# Substitutions in a nanobody designed against acylphosphatase

The target was acylphosphatase from *Thermoanaerobacterium* sp. RBIITD.

Target sequence: MMCVLAIININGIVKIEKKMCIRKGCIPTMKKMVHLKLTGYVQGVGLRYSVYRMACNLNITGYAKNLYDGSVEIVAEGDEENIKELIYYIKNGLRWAQVDNVEEKWEDYKGEYSNFDIR

Starting nanobody, numbered sequentially along the chain: QVQLQESGGGSVQAGGSLKLSCAASGRISSINPIGWFRQAPGQDREFVATIYSDGGTDYADSVKGRFTISRDNAKNTGYLQMNSLKPEDTAVYYCAANIRVRGSSLPRKIYWGQGTQVTVSS

The predicted pose of the binder on its target:
Amino acid sequence: MMCVLAIININGIVKIEKKMCIRKGCIPTMKKMVHLKLTGYVQGVGLRYSVYRMACNLNITGYAKNLYDGSVEIVAEGDEENIKELIYYIKNGLRWAQVDNVEEKWEDYKGEYSNFDIR
Amino acid sequence: QVQLQESGGGSVQAGGSLKLSCAASGRISSINPIGWFRQAPGQDREFVATIYSDGGTDYADSVKGRFTISRDNAKNTGYLQMNSLKPEDTAVYYCAANIRVRGSSLPRKIYWGQGTQVTVSS
């Protein structure tokens, strides 16, 4: 199985992506882990549930947990692009929460979680 | 100035039904969405249901199929029909609404009611 580089030309910007390809197509294979800390009006507003549902739709595993300082901790493992979509949703798509800040710490994938939990 | 008032809470036997109402009053330009949350003693407040101005809805898994959220835009009122109630549904239920105030340059804000008690006996 050969890894094929895809060349994408977007608005004059050339981007080369490494993909693992099977004969009929190319898919991204980069898995990552991220640790997020959310601050603002983030507890008691259905945030963890909303994140759980989006994570399940994106095949992301990990957890969302209320911290005693009023923040929410999220650990997410999965496809890097799907994790970026989850973060975009947290910043822009939540309807009841007011997320003032999202701290992100990206790490190598560890495979520690088999599902996404609400803690 | 803007206020949310819940009503319809009370005590019921397991398997019974209740309908909660949430009336918004004041100088309201728009309400979107309206939602219900609940808090049992010693627990964090949890999401129950939301309804958007276009009629779209979303529910917590624990209440799907048993609870129905609705709204009457003319009355600025939301409703939560709760059927097949279980003892674990016992909680204070809070209405919430994301409201833009008429005649204000301030952004939309989430308003909360004071809560109404729902008690389900086994």

All structures and effects on binding below are computed estimates, presumably reasonable but not measured.

## Trial 1: D to T at position 58, N to F at position 98

Substituting D to T at position 58 (CDR2) and N to F at position 98 (CDR3) gave a large predicted loss against the starting design, which served as the template. Binder D58 had formed a salt bridge with target R53, and binder N98 had grazed target R95 and W96. The variant could not be placed reliably on the target. Threonine lacks the charge for that bridge, but either substitution could have been responsible.

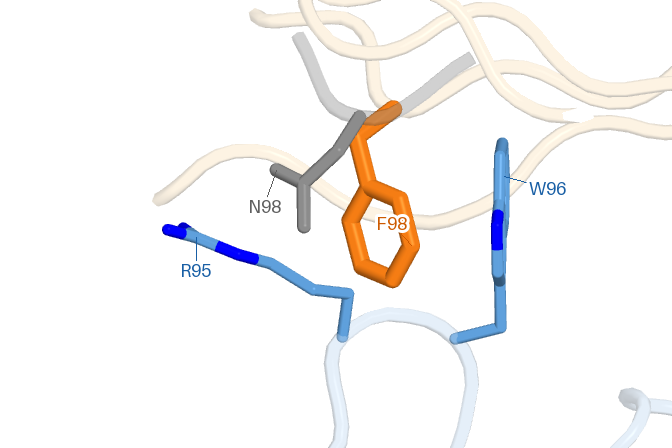
N to F at position 98 near target R95 and W96, with the old side chain gray, the new one orange and target residues blue. Only one of the repeated predictions is pictured each time, with dashes for its possible hydrogen bonds; only those that persist from model to model count as bonds in the text.

## Trial 2: A to P at position 96

A to P at position 96 (CDR3) was predicted to diminish binding. The alanine had rested against target W96, and with proline the binding mode became uncertain. Proline restricts the backbone and lacks an amide hydrogen, so it may have distorted the base of the loop.

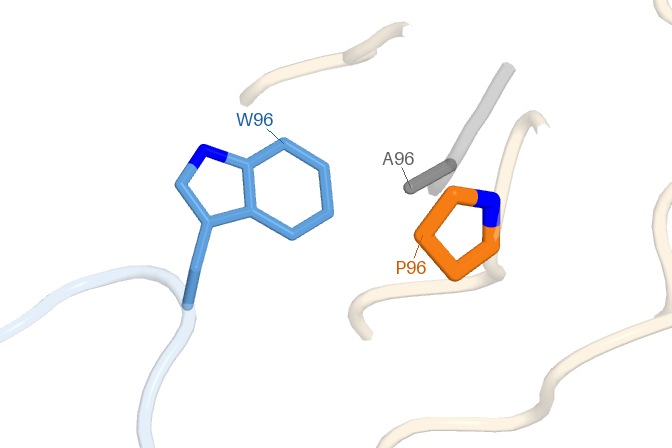
A to P at binder position 96, with target W96.

## Trial 3: G to M at position 35, Y to L at position 59

Predicted binding was much weaker with G to M at position 35 (CDR1) and Y to L at position 59 (CDR2). Binder G35 had lightly touched target W96, while the backbone of binder Y59 had hydrogen-bonded to target Y49. No dependable complex emerged. Methionine may have crowded the tryptophan, although the two effects were not separated.

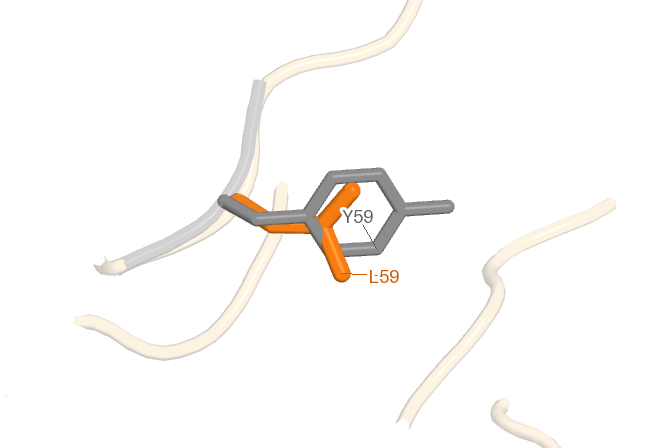
Y to L at position 59, overlaid on the earlier pose, with no target residue near enough to draw.

## Trial 4: G to D at position 35

G to D at position 35 produced a large predicted loss and left the nanobody's placement unresolved. Glycine had probably left space beside target W96, where aspartate would add both bulk and a charge that is costly to bury.

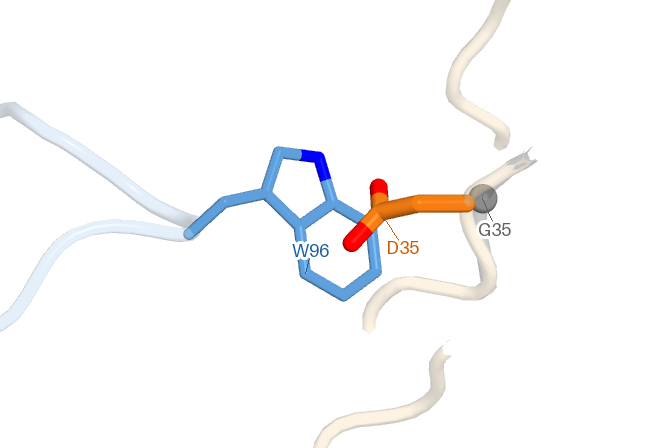
G to D at position 35, overlaid on the earlier pose, with target W96.

## Trial 5: D to A at position 58, Y to F at position 59

Combining D to A at position 58 with Y to F at position 59 weakened predicted binding and yielded no trustworthy pose. Alanine could not keep the salt bridge to target R53, whereas phenylalanine could in principle keep the backbone hydrogen bond to target Y49. This cast suspicion on the missing charge without isolating it.

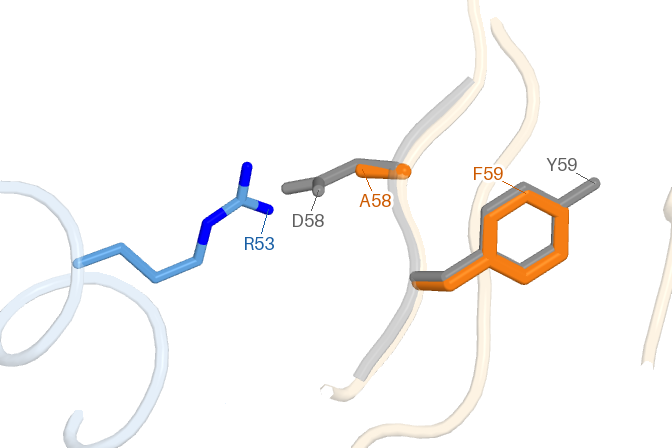
D to A at position 58 and Y to F at position 59, overlaid on the earlier pose, with target R53.

## Trial 6: Y to W at position 52

Y to W at position 52 (CDR2) brought a predicted loss. The tyrosine had lain against target R95 and hydrogen-bonded to it. The variant had no well-defined binding mode, perhaps because the larger ring did not fit beside the arginine.

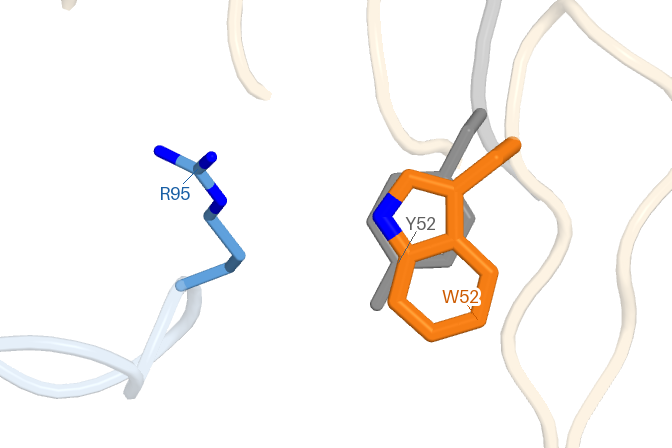
Y to W at position 52, with target R95.

## Trial 7: Y to V at position 52

Y to V at position 52 was predicted to boost binding, and this variant became the template. Valine only brushed target R95, giving up the tyrosine's packing and hydrogen bond, and binder T50 lost its hydrogen bond to target W96. These contact changes did not explain the gain.

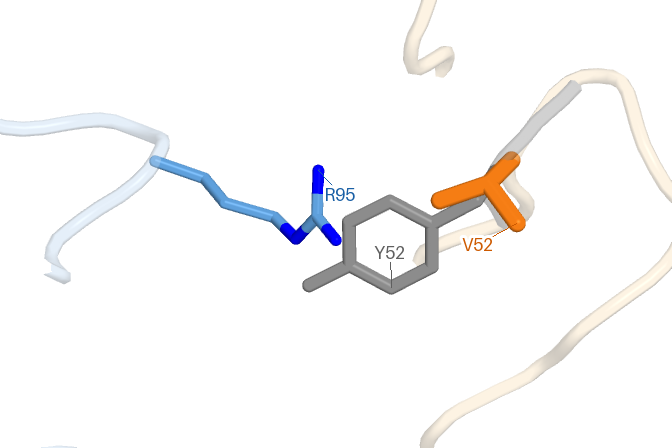
Y to V at position 52, with target R95.

## Trial 8: I to S at position 34

With I to S at position 34 (CDR1), predicted binding was weaker. Both residues made only marginal contact with target W96, so the interface offered no explanation. The hydrophobic isoleucine may instead have supported the nanobody's own loop.

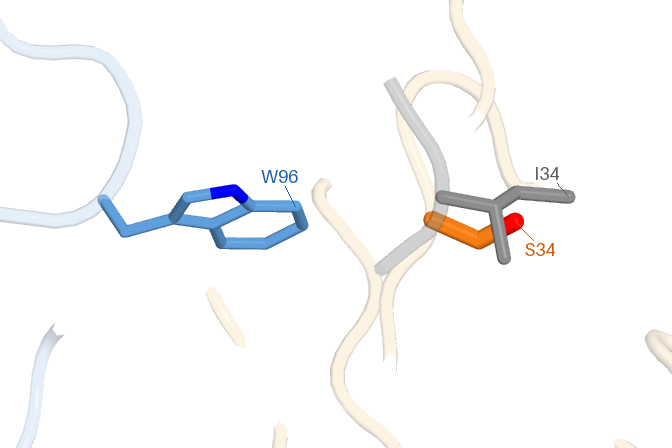
I to S at position 34, with target W96.

## Trial 9: I to D at position 34

I to D at position 34 led to a predicted loss. Where isoleucine had only skimmed target W96, aspartate packed against it and formed a salt bridge with target R95. Binder N98 gained packing on that tryptophan and a hydrogen bond to the arginine's backbone, but binder P33 lost its packing on the tryptophan. The new contacts apparently did not compensate for a disturbed CDR1.

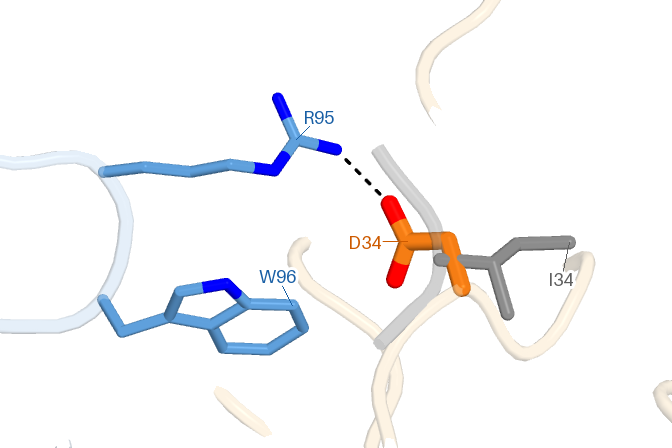
I to D at position 34, with target R95 and W96.

## Trial 10: G to L at position 35

G to L at position 35 was predicted to diminish binding sharply, and no convincing pose was found. Since uncharged leucine fared as poorly as aspartate, lack of room beside target W96 was the simplest inference.

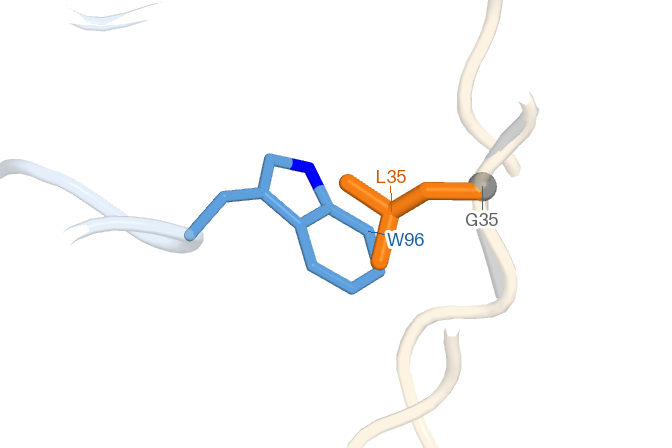
G to L at position 35, overlaid on the earlier pose, with target W96.

## Trial 11: A to L at position 96

A large predicted loss followed A to L at position 96. Alanine's methyl group had packed against target W96, but the leucine variant could not be positioned with confidence. As with proline, a larger residue seemed to fit this site badly.

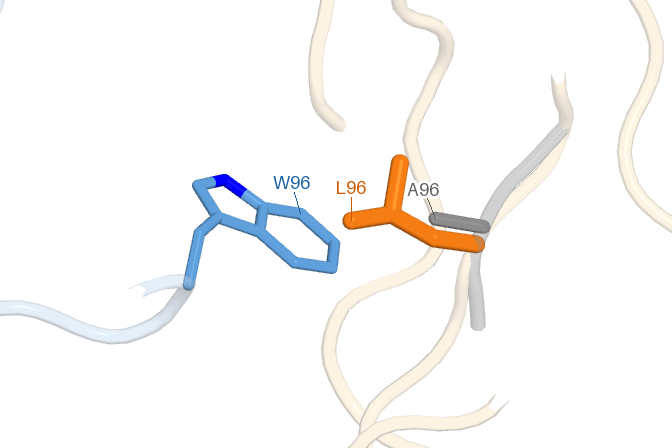
A to L at binder position 96, with target W96.

## Trial 12: I to S at position 34, I to L at position 110

Pairing I to S at position 34 with I to L at position 110 (CDR3) made predicted binding much weaker. The serine still grazed target W96. The leucine kept isoleucine's packing on that ring and also reached target Y41, while binder V52 settled against target R95. Serine had already been unfavorable alone, but the contacts did not account for the size of this loss.

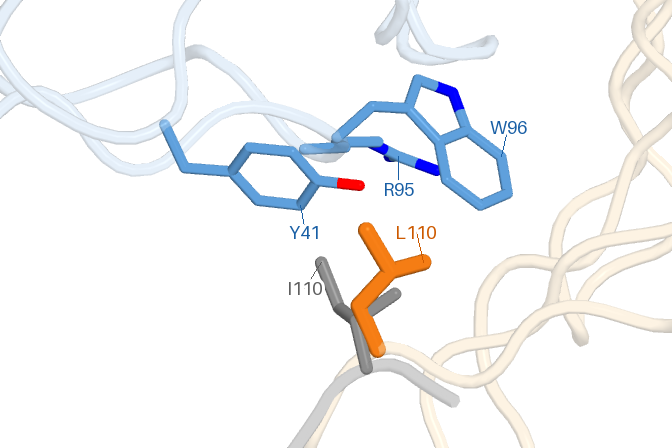
I to L at position 110, with target Y41, R95 and W96.

## Trial 13: V to Y at position 52, N to K at position 98

V to Y at position 52 with N to K at position 98 gave a predicted gain, and both entered the template. The restored tyrosine packed against target R95, and binder T50 regained its hydrogen bond to target W96. Whereas asparagine had scarcely met the tryptophan, lysine lay against it and hydrogen-bonded to the backbone of target R95.

This design differed from the start only by binder K98, so the lysine accounted for the advance over that sequence. Its long aliphatic stem plausibly suited the ring, while its amine could reach a backbone carbonyl.

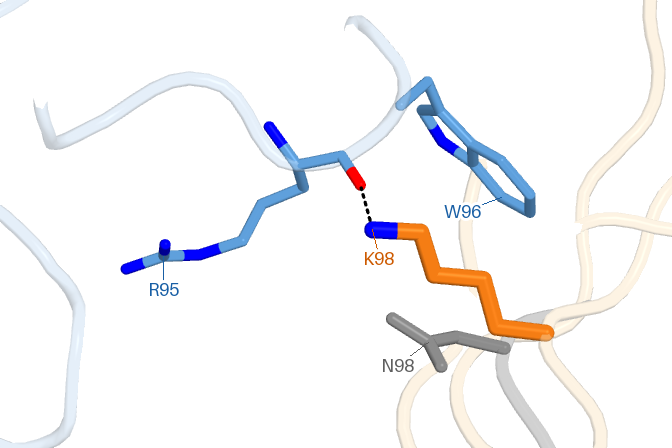
N to K at position 98, with target R95 and W96.

## Trial 14: G to S at position 56

G to S at position 56 (CDR2) left predicted binding essentially unchanged. Neither residue made a lasting contact with the target, and the template kept glycine.

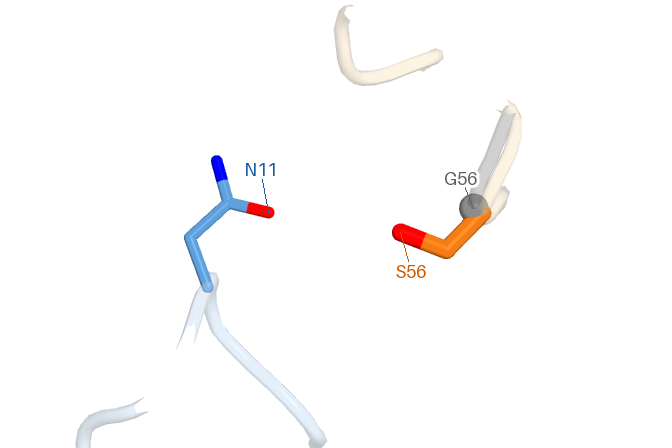
G to S at position 56, with the old binder overlaid on the new pose and target N11 drawn.

## Trial 15: P to G at position 33, I to F at position 34

P to G at position 33 and I to F at position 34, both in CDR1, together diminished predicted binding. Proline had packed against target W96, which glycine only brushed, and phenylalanine touched it as lightly as isoleucine had. Losing proline's surface and rigidity was a plausible cause, though phenylalanine may also have unsettled the loop.

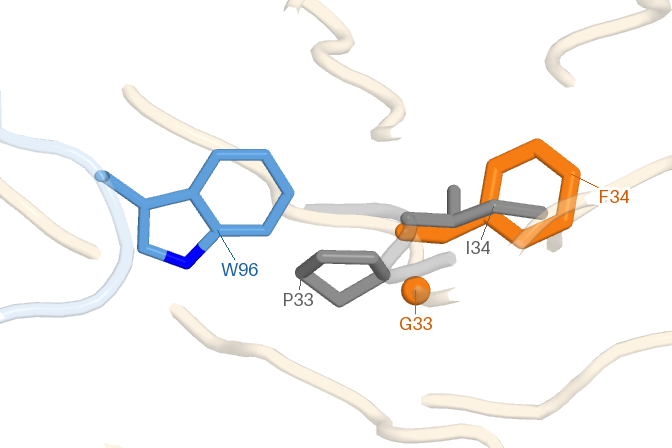
P to G at position 33 and I to F at position 34, with target W96.

## Trial 16: I to L at position 110

Predicted binding was stronger with I to L at position 110, which was carried into the template. Both isomers packed against target Y41 and W96, so the contacts did not explain the difference, though leucine's branching may have fitted the rings better. Its earlier pairing with binder S34, on a different template, had evidently been a poor guide to its effect here.

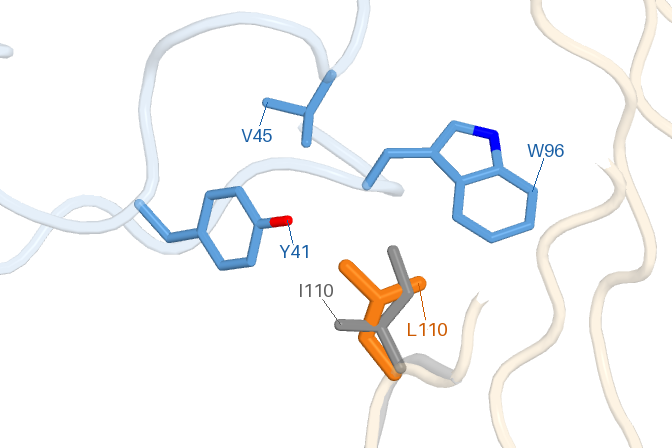
I to L at position 110, with target Y41, V45 and W96.

## Trial 17: Y to L at position 59, A to G at position 96

Y to L at position 59 with A to G at position 96 caused a large predicted loss. Like the tyrosine in this template, leucine only skimmed target Y49 and R53. Glycine gave up alanine's packing on target W96, and binder R45 exchanged its hydrogen bond to the backbone of target G44 for simple packing. The missing methyl group may have mattered, but binder L59 had also featured in an earlier large loss.

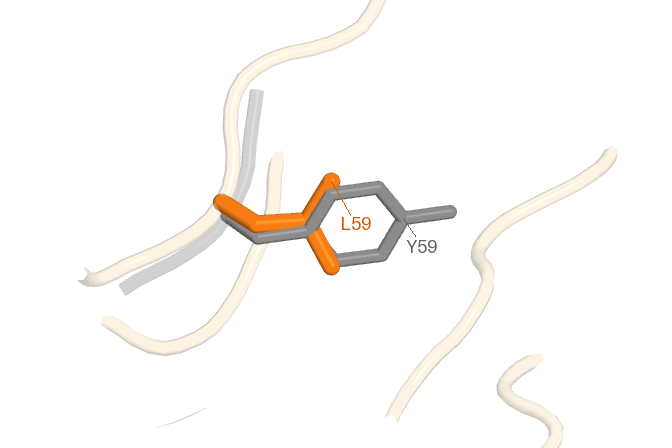
Y to L at position 59, with no target residue near enough to draw.

## The resulting design

The best design, from trial 16, carried N to K at position 98 and I to L at position 110. It had a confidently modelled interface and a large predicted gain over the start.

Its sequence was: QVQLQESGGGSVQAGGSLKLSCAASGRISSINPIGWFRQAPGQDREFVATIYSDGGTDYADSVKGRFTISRDNAKNTGYLQMNSLKPEDTAVYYCAAKIRVRGSSLPRKLYWGQGTQVTVSS

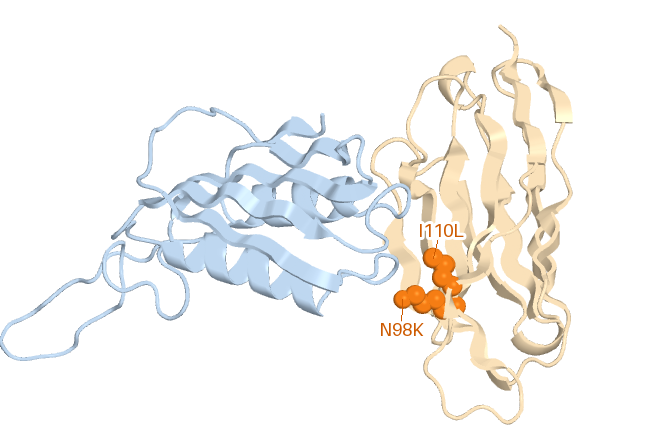
The whole final complex, with the target pale blue, the binder pale orange and side chains differing from the start as orange spheres.

## What the predictions favored

The interface centered on target W96, a loop residue enclosed by binder P33, F37, T50, A96, K98 and L110. The predictions favored a close, largely nonpolar fit here: glycine at position 35, alanine at 96, leucine at 110 reaching target Y41, and lysine at 98 bonding to the backbone of target R95. Beside that arginine, position 52 accepted tyrosine or valine.

Around this center, acidic binder residues met the target's helical arginines, D44 pairing with target R48 and D58 with target R53. Binder F47, A60 and D61 engaged target Y49, while binder R45 and W112 hydrogen-bonded to target G44 and Y41, respectively. None of these binder positions was varied alone, so their importance remained an inference.

The predictions argued against larger residues at binder positions 35 and 96, tryptophan at 52, and polar replacements for I34, even one that added a salt bridge. Paired substitutions also suggested, less firmly, retaining binder P33, D58 and Y59.